# Shaping a minibinder for a small GTP-binding domain

The target, from a small GTP-binding protein domain-containing protein: MKALYRIALVGNPNCGKTTLFNALTGAHQRVGNWPGVTVERKNGEYLFRGLRFEVVDLPGTYSLDVTDQEISLDEKLARDYVHGNDADLLINIVDAANLERNLYLTSQLAEMRVPLLVVLNMVDVAEVRG

The starting minibinder, 88 residues long: QKKFRFYLLIQPDDDDDDDDGNYIYIAPIDFNEDDEEFEIDFDNAYVFDIKKKKLRKAKDSQKSRAKRRHDDDIDEELFFYILSILYR

Structure prediction before any mutation:
């Protein structure tokens, strides 16, 4: 049992990731920048049942492919964090209205050696269609 | 206010199948606050074909396979903590 768990939120742009981050961290969040750049980084720290959690809200990304040389700075930051193996748990927020597009990133996350929890957002829209 | 649904991803076993890595399974999570437990709803599981980028409902044989893989791979304590916060 670790004394500190590090949790990273990952998902496509506009998947609802910030809403989940706020639900996890409540009032215990800090906003800064990723090192050396002006890209916003949100972090939260939380104590629950004697365990300490650090939550990082990664920039939105469509792919973890390291060979994609034309990705945005936001995607590079997210990719580098995940590949750095600093997280104990990845939470992948998926837009349920666009499951197949969002699940491509999910399939890449599944290849990591880090536990993965998938969270579907916008479920009411998907249920109407099904 | 948006509602979230939580799903467990079940990775194909790398050791057993020539087609591993072509599919992922996702199944809904039912959280039981009274017992501080969660259950996986394999009856409503989905299979995502990575190469075709297509999602479909799991067939009965795939549901049984997902159940076996789930039993081997889950970190229940960490998932329970996260679910407890999100369902509060």
């Amino acid at each position: 049992m670790k004394a500190l768990y590090r949790i990273a939120l990952v998902g496509n742009p506009n998947c609802g990731k910030t809403t989940l981050f706020n639900a996890l961290t409540g009032a215990h969040q800090r906003v800064g920048n990723w090192p050396g750049v002006t890209v916003e980084r949100k972090n939260g720290e939380y104590l629950f049942r004697g365990l300490r959690f650090e939550v990082v809200d990664l920039p939105g990304t469509y792919s973890l492919d390291v060979t994609d040389q034309e990705i945005s700075l936001d995607e590079k930051l997210a990719r580098d964090y995940v590949h750095g193996n600093d997280a104990d748990l990845l939470i992948n927020i998926v837009d349920a209205a666009n499951l197949e597009r969002n699940l491509y990133l999910t399939s890449q996350l599944a290849e990591m050696r880090v536990p993965l929890l998938v969270v579907l957002n916008m479920v009411d829209v998907a249920e109407v269609r099904g | 206010q948006k509602k979230f649904r939580f799903y467990l991803l079940i990775q194909p076993d790398d050791d057993d199948d020539d087609d591993d890595g072509n599919y992922i399974y996702i199944a809904p999570i039912d959280f039981n606050e009274d017992d501080e437990e969660f259950e996986i709803d394999f009856d409503n599981a989905y299979v995502f074909d990575i190469k075709k980028k297509k999602l479909r409902k799991a067939k009965d044989s795939q549901k049984s396979r997902a159940k076996r893989r789930h039993d081997d791979d889950i970190d229940e304590e960490l998932f329970f903590y996260i679910l407890s916060i999100l369902y509060r």

The site on the target includes a strand from Leu116 to Asn121, a helical face from Leu99 to Ala110, and a largely hydrophobic patch around Leu24, Tyr46 and Phe48. All structures and all effects of sequence changes here are inferred by computation, not measured. Each mutant is compared with the parent sequence, the best design so far. At first that is the starting binder, which has no reliable placement on the target.

## The binder's first strand and second helix

What is the expected binding outcome of Tyr7Leu with Leu55Lys? Probably diminished binding. The changes remove an aromatic ring from the first strand and put a charge on the fifth. Neither design docks convincingly, so contacts cannot explain the decline.

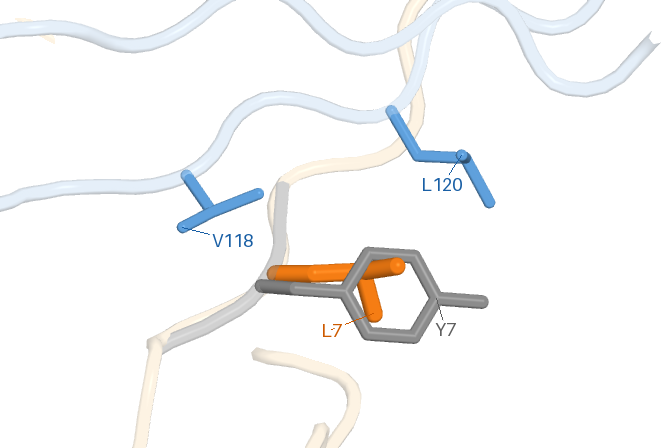
Tyr7Leu near target Val118 and Leu120, with the old side chain gray, the new one orange and target residues blue. Throughout, dashed lines are the polar contacts of just the one model drawn; the text follows the consensus of the predictions, so the two can differ.

Would a mutant with Tyr7Trp and Leu78Ala bind less well than the parent sequence? No, it is predicted to bind about as well. A larger ring on the first strand and a smaller side chain on the second helix leave the placement uncertain.

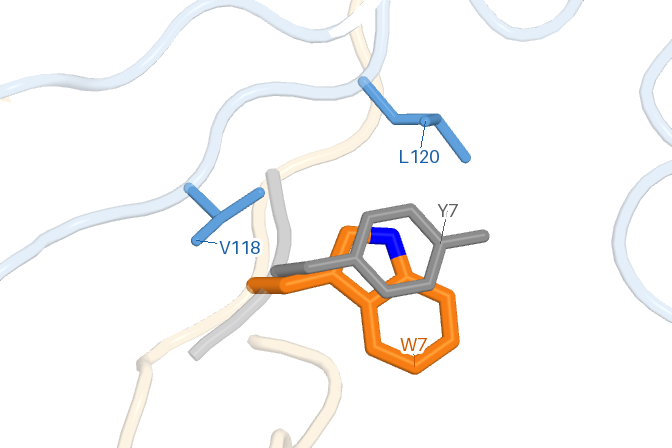
Tyr7Trp with target Val118 and Leu120.

How does Lys2Thr with Leu78Tyr fare? About equally, by prediction. Binder Thr2, in the opening loop, grazes target Asn121 and Met122, and binder Tyr78 rests on target Tyr5. These contacts bring no clear advantage, so the starting design remains the parent sequence.

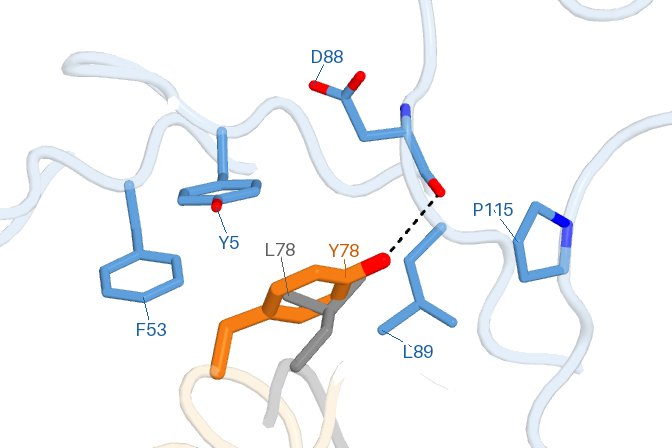
Leu78Tyr among target Tyr5, Phe53, Asp88 and Leu89.

Would Gln11Pro with Ile85Arg help or hurt the interaction? It is predicted to help greatly. The binder now has a defined placement, with Arg85 of its second helix lying against target Leu24 and Tyr46 and hydrogen bonding to the backbone of that leucine. Arginine suits such a spot, having a hydrocarbon stem for packing and a tip that donates hydrogen bonds.

Binder Pro11 only brushes target Ala110, though it may stiffen its loop. The credit cannot be divided, and both changes are carried forward.

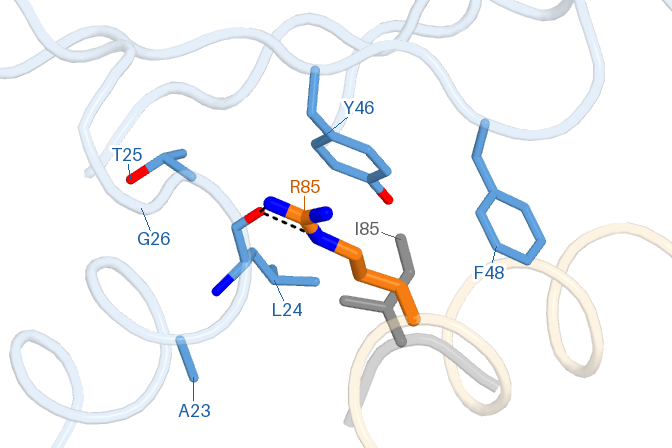
Ile85Arg beside target Leu24, Tyr46 and Phe48.

Would the binder bind better or worse after Phe79Leu? Better, the prediction says, and the change is kept. On the second helix, Phe79 presses against target Leu89, Pro115 and Leu117, whereas leucine just reaches Leu117. Elsewhere, binder Phe6 gains target Leu117, binder Ile74 meets target Pro115, and binder Glu36 forms a salt bridge with target Arg49. The smaller side chain may let its neighbors settle closer.

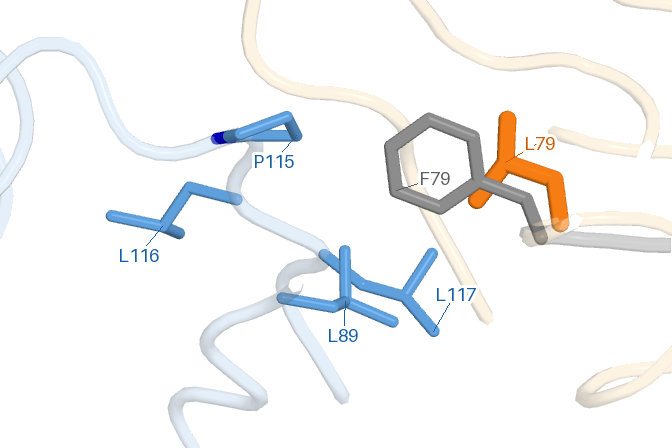
Phe79Leu with target Leu89, Pro115 and Leu117.

What should we expect from Arg5Ile? Probably weaker binding. Both versions of this first-strand residue make a backbone hydrogen bond with target Leu120 and lean on target Met122, so the contacts leave the loss unexplained.

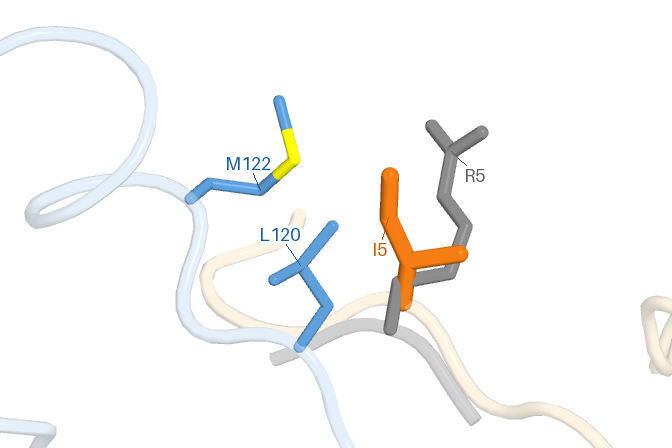
Arg5Ile beside target Leu120 and Met122.

## The target's helical face

Would Lys53Leu with Leu55Met bind less well than the parent sequence? Yes, it is predicted to bind far less well. Both changes lie on the fifth strand. Position 53 still touches target Tyr104. Leu55, however, nestles among target Leu99, Glu100 and Leu103, with a backbone hydrogen bond to Glu100, and methionine retains only the Leu103 contact.

Binder Leu9 also loses its backbone pairing with target Leu116, and binder Ile26 leaves target Leu103, while new contacts appear at target Ser107 and Ala110. This suggests an unfavorable shift of the sheet, to which either change could contribute.

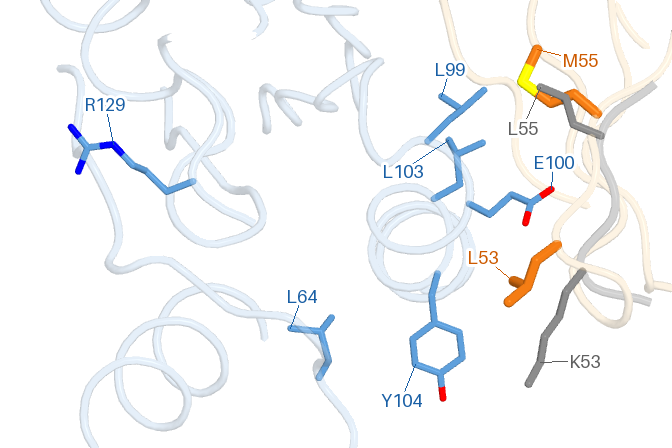
Leu55Met and Lys53Leu with target Leu99, Glu100, Leu103 and Tyr104.

How does Ile24Met fare against the target? It fares better in the prediction and joins the parent sequence. From the second strand, isoleucine touches only target Ser107, while methionine also reaches Leu103 and Thr106. Its longer, flexible chain probably fits the helix surface more closely. Binder Ile82 gains target Leu24 too, although the salt bridge from binder Asp14 to target Arg113 disappears.

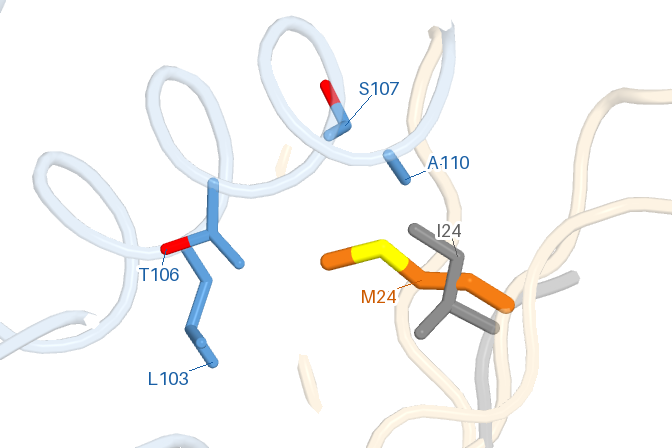
Ile24Met facing target Leu103, Thr106 and Ser107.

## The target's strand and the patch around its Phe48

Would Lys3Asn with Ser84Val help or hurt? The pair is expected to help, and both changes stay. In the opening loop, Asn3 preserves the backbone hydrogen bond with target Met122 and adds contact with target Val123. On the second helix, Val84 keeps target Phe48 and adds target Arg49, while binder Phe80 lets go of that arginine and binder Leu78 gains target Ile7. Extra packing at either site could account for the gain.

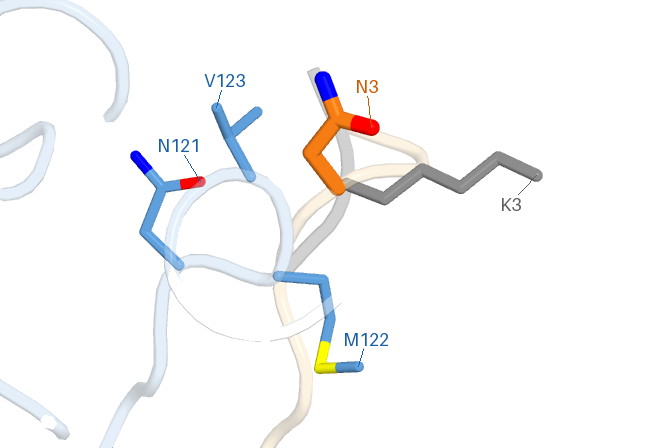
Lys3Asn alongside target Asn121, Met122 and Val123.

Is binding better or worse after Ile74Tyr with Tyr81Ala? Worse, apparently, as modelled. Both sit on the second helix. Tyr74 reaches target Pro115, where isoleucine now makes no steady contact. Tyr81 spreads across target Phe48, Arg49, Leu51 and Phe53, but alanine keeps only Phe48. Binder Glu36 also loses its salt bridge, and binder Leu78 loses target Ile7 and Asp88. The missing ring is a plausible cause, though this pair alone cannot establish that.

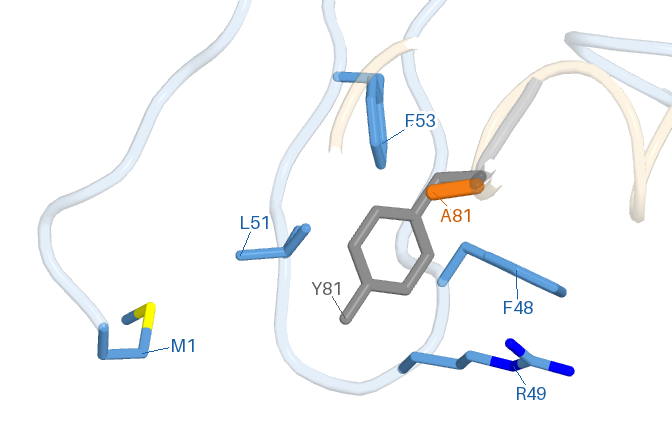
Tyr81Ala with target Phe48, Arg49, Leu51 and Phe53.

What is the expected outcome of Leu9Val? Probably unchanged binding, so leucine stays. On the first strand, valine preserves the backbone bond to target Leu116 and the packing against target Leu116 and Val118. Contacts elsewhere come and go without evident net effect.

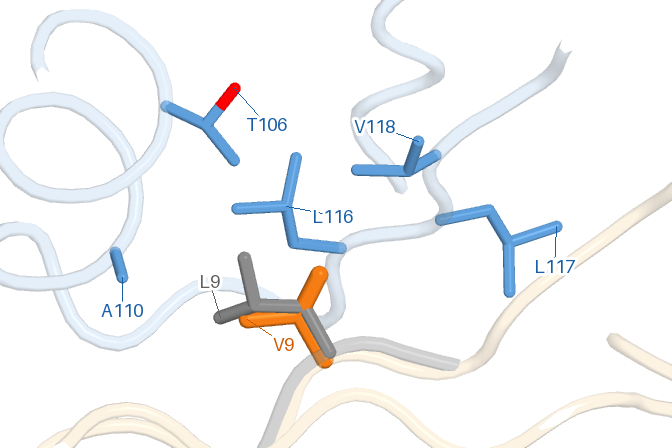
Leu9Val next to target Leu116, Leu117 and Val118.

## Around target Tyr104 and across the interface

Would the Ile50Tyr mutant bind less well than the parent sequence? Yes, less well by prediction. This loop isoleucine touches target Tyr104 and Ser107, whereas tyrosine keeps only Ser107, and binder Met24 slips away from target Thr106. The rigid ring may fit this space poorly.

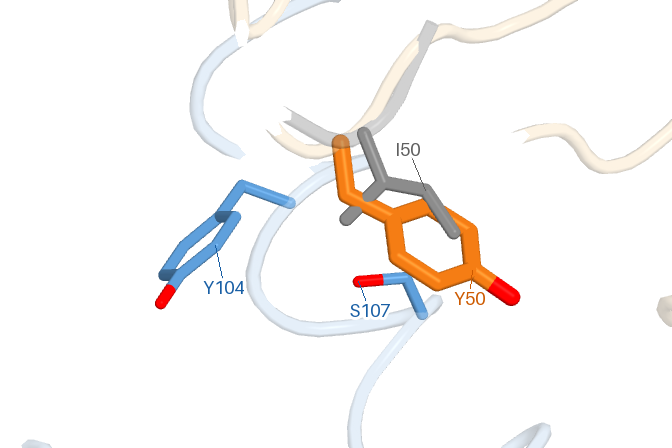
Ile50Tyr near target Tyr104 and Ser107.

How does Lys53Arg with Ile74Tyr fare? The computed result is about equal, and neither change is adopted. Arginine, long and positive like lysine, lies against the same target Tyr104. Binder Tyr74 again meets target Pro115, and binder Leu78 adds target Leu89, with no clear benefit.

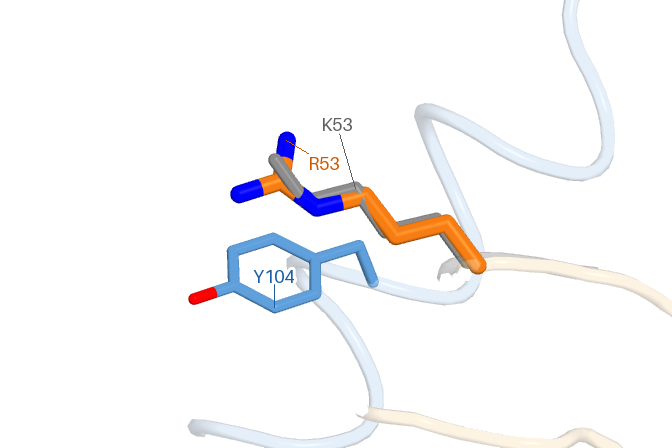
Lys53Arg beside target Tyr104.

Would Phe48Tyr, on the binder's fourth strand, help or hurt? Neither, really, in the prediction, so phenylalanine remains. Both rings cover target Glu100, Leu103 and Tyr104. Tyrosine adds hydrogen bonds to the backbone of target Glu100 and Tyr104, and binder Lys54 gains a salt bridge to that glutamate. These may merely repay the cost of taking polar groups out of water.

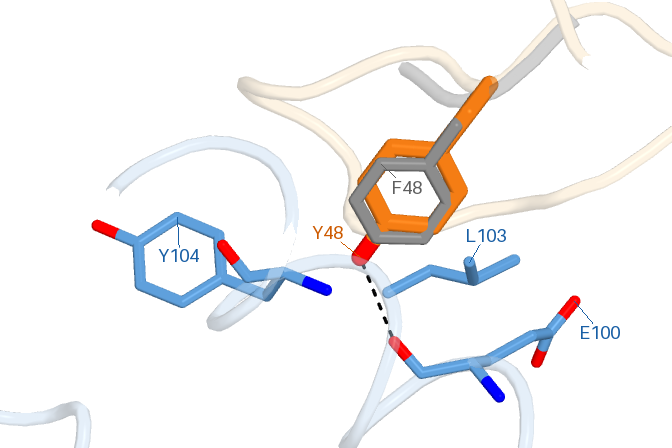
Binder Phe48Tyr with target Glu100, Leu103 and Tyr104.

Would the binder bind better or worse after Arg5Val with Ile26Asp? Far worse, by prediction, and it no longer docks reliably. In the parent sequence, Arg5 pairs with target Leu120, and Ile26 on the second strand rests on target Leu103. Aspartate would plausibly be costly against that leucine. Yet valine resembles the isoleucine already disfavored at position 5, so both changes may matter.

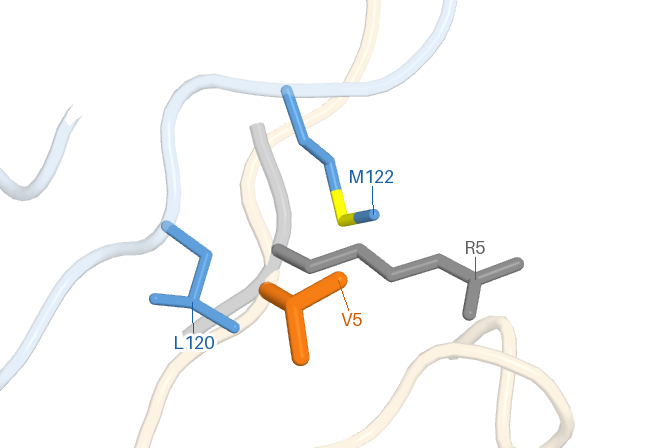
Arg5Val with target Leu120 and Met122.

What is the expected binding outcome of Ile74Tyr alone? Probably unchanged binding, and it is not kept. Tyrosine's added contact with target Pro115 seems to count for little. Because this change is neutral by itself, the earlier loss in combination with Tyr81Ala most likely comes from the alanine.

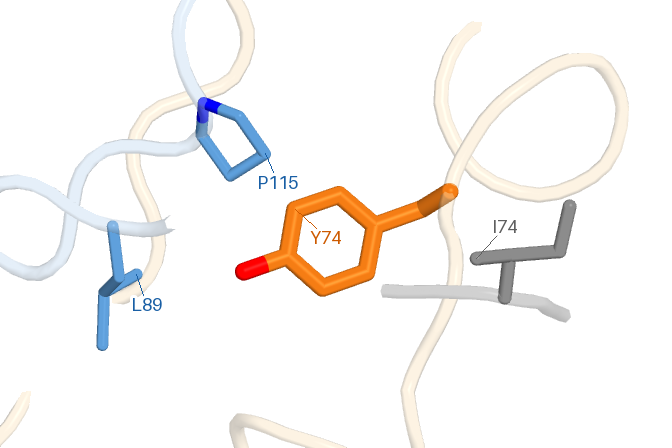
Ile74Tyr near target Leu89 and Pro115, with the old binder laid onto the new pose.

## The whole interface

The best design carries Lys3Asn, Gln11Pro, Ile24Met, Phe79Leu, Ser84Val and Ile85Arg. Its interface is modelled with confidence, and it is predicted to bind far better than the start.

Its sequence: QKNFRFYLLIPPDDDDDDDDGNYMYIAPIDFNEDDEEFEIDFDNAYVFDIKKKKLRKAKDSQKSRAKRRHDDDIDEELLFYILVRLYR

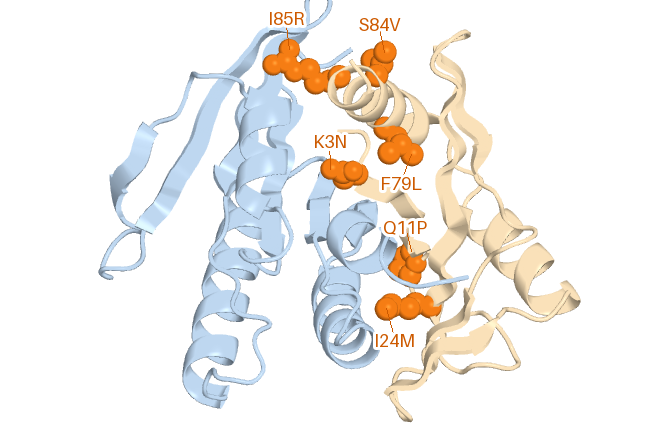
The final complex, with the target pale blue, the binder pale orange and side chains that differ from the start as orange spheres.

The predictions favor a binder that holds three surfaces. Along the target strand, binder residues 3, 5, 7 and 9 pair their backbones with target Met122, Leu120, Val118 and Leu116, while binder Phe4 and Phe6 supply aromatic packing. Position 9 accepts leucine or valine, but position 5 prefers arginine to isoleucine.

Against the target's helical face, they favor hydrophobic side chains of suitable shape: flexible Met24, branched Ile26, Ile50 and Leu55, and an aromatic ring at binder position 48. On the binder's second helix, they favor the broad ring of Tyr81 and leucine over phenylalanine at 79, in a design that also has Val84 for packing and Arg85 to reach the target backbone.

They disfavor trimming Tyr81 to alanine or placing tyrosine at 50. Paired changes also suggest caution about replacing Leu55 or putting a charge at 26, and an added contact alone, as at 74, need not improve predicted binding.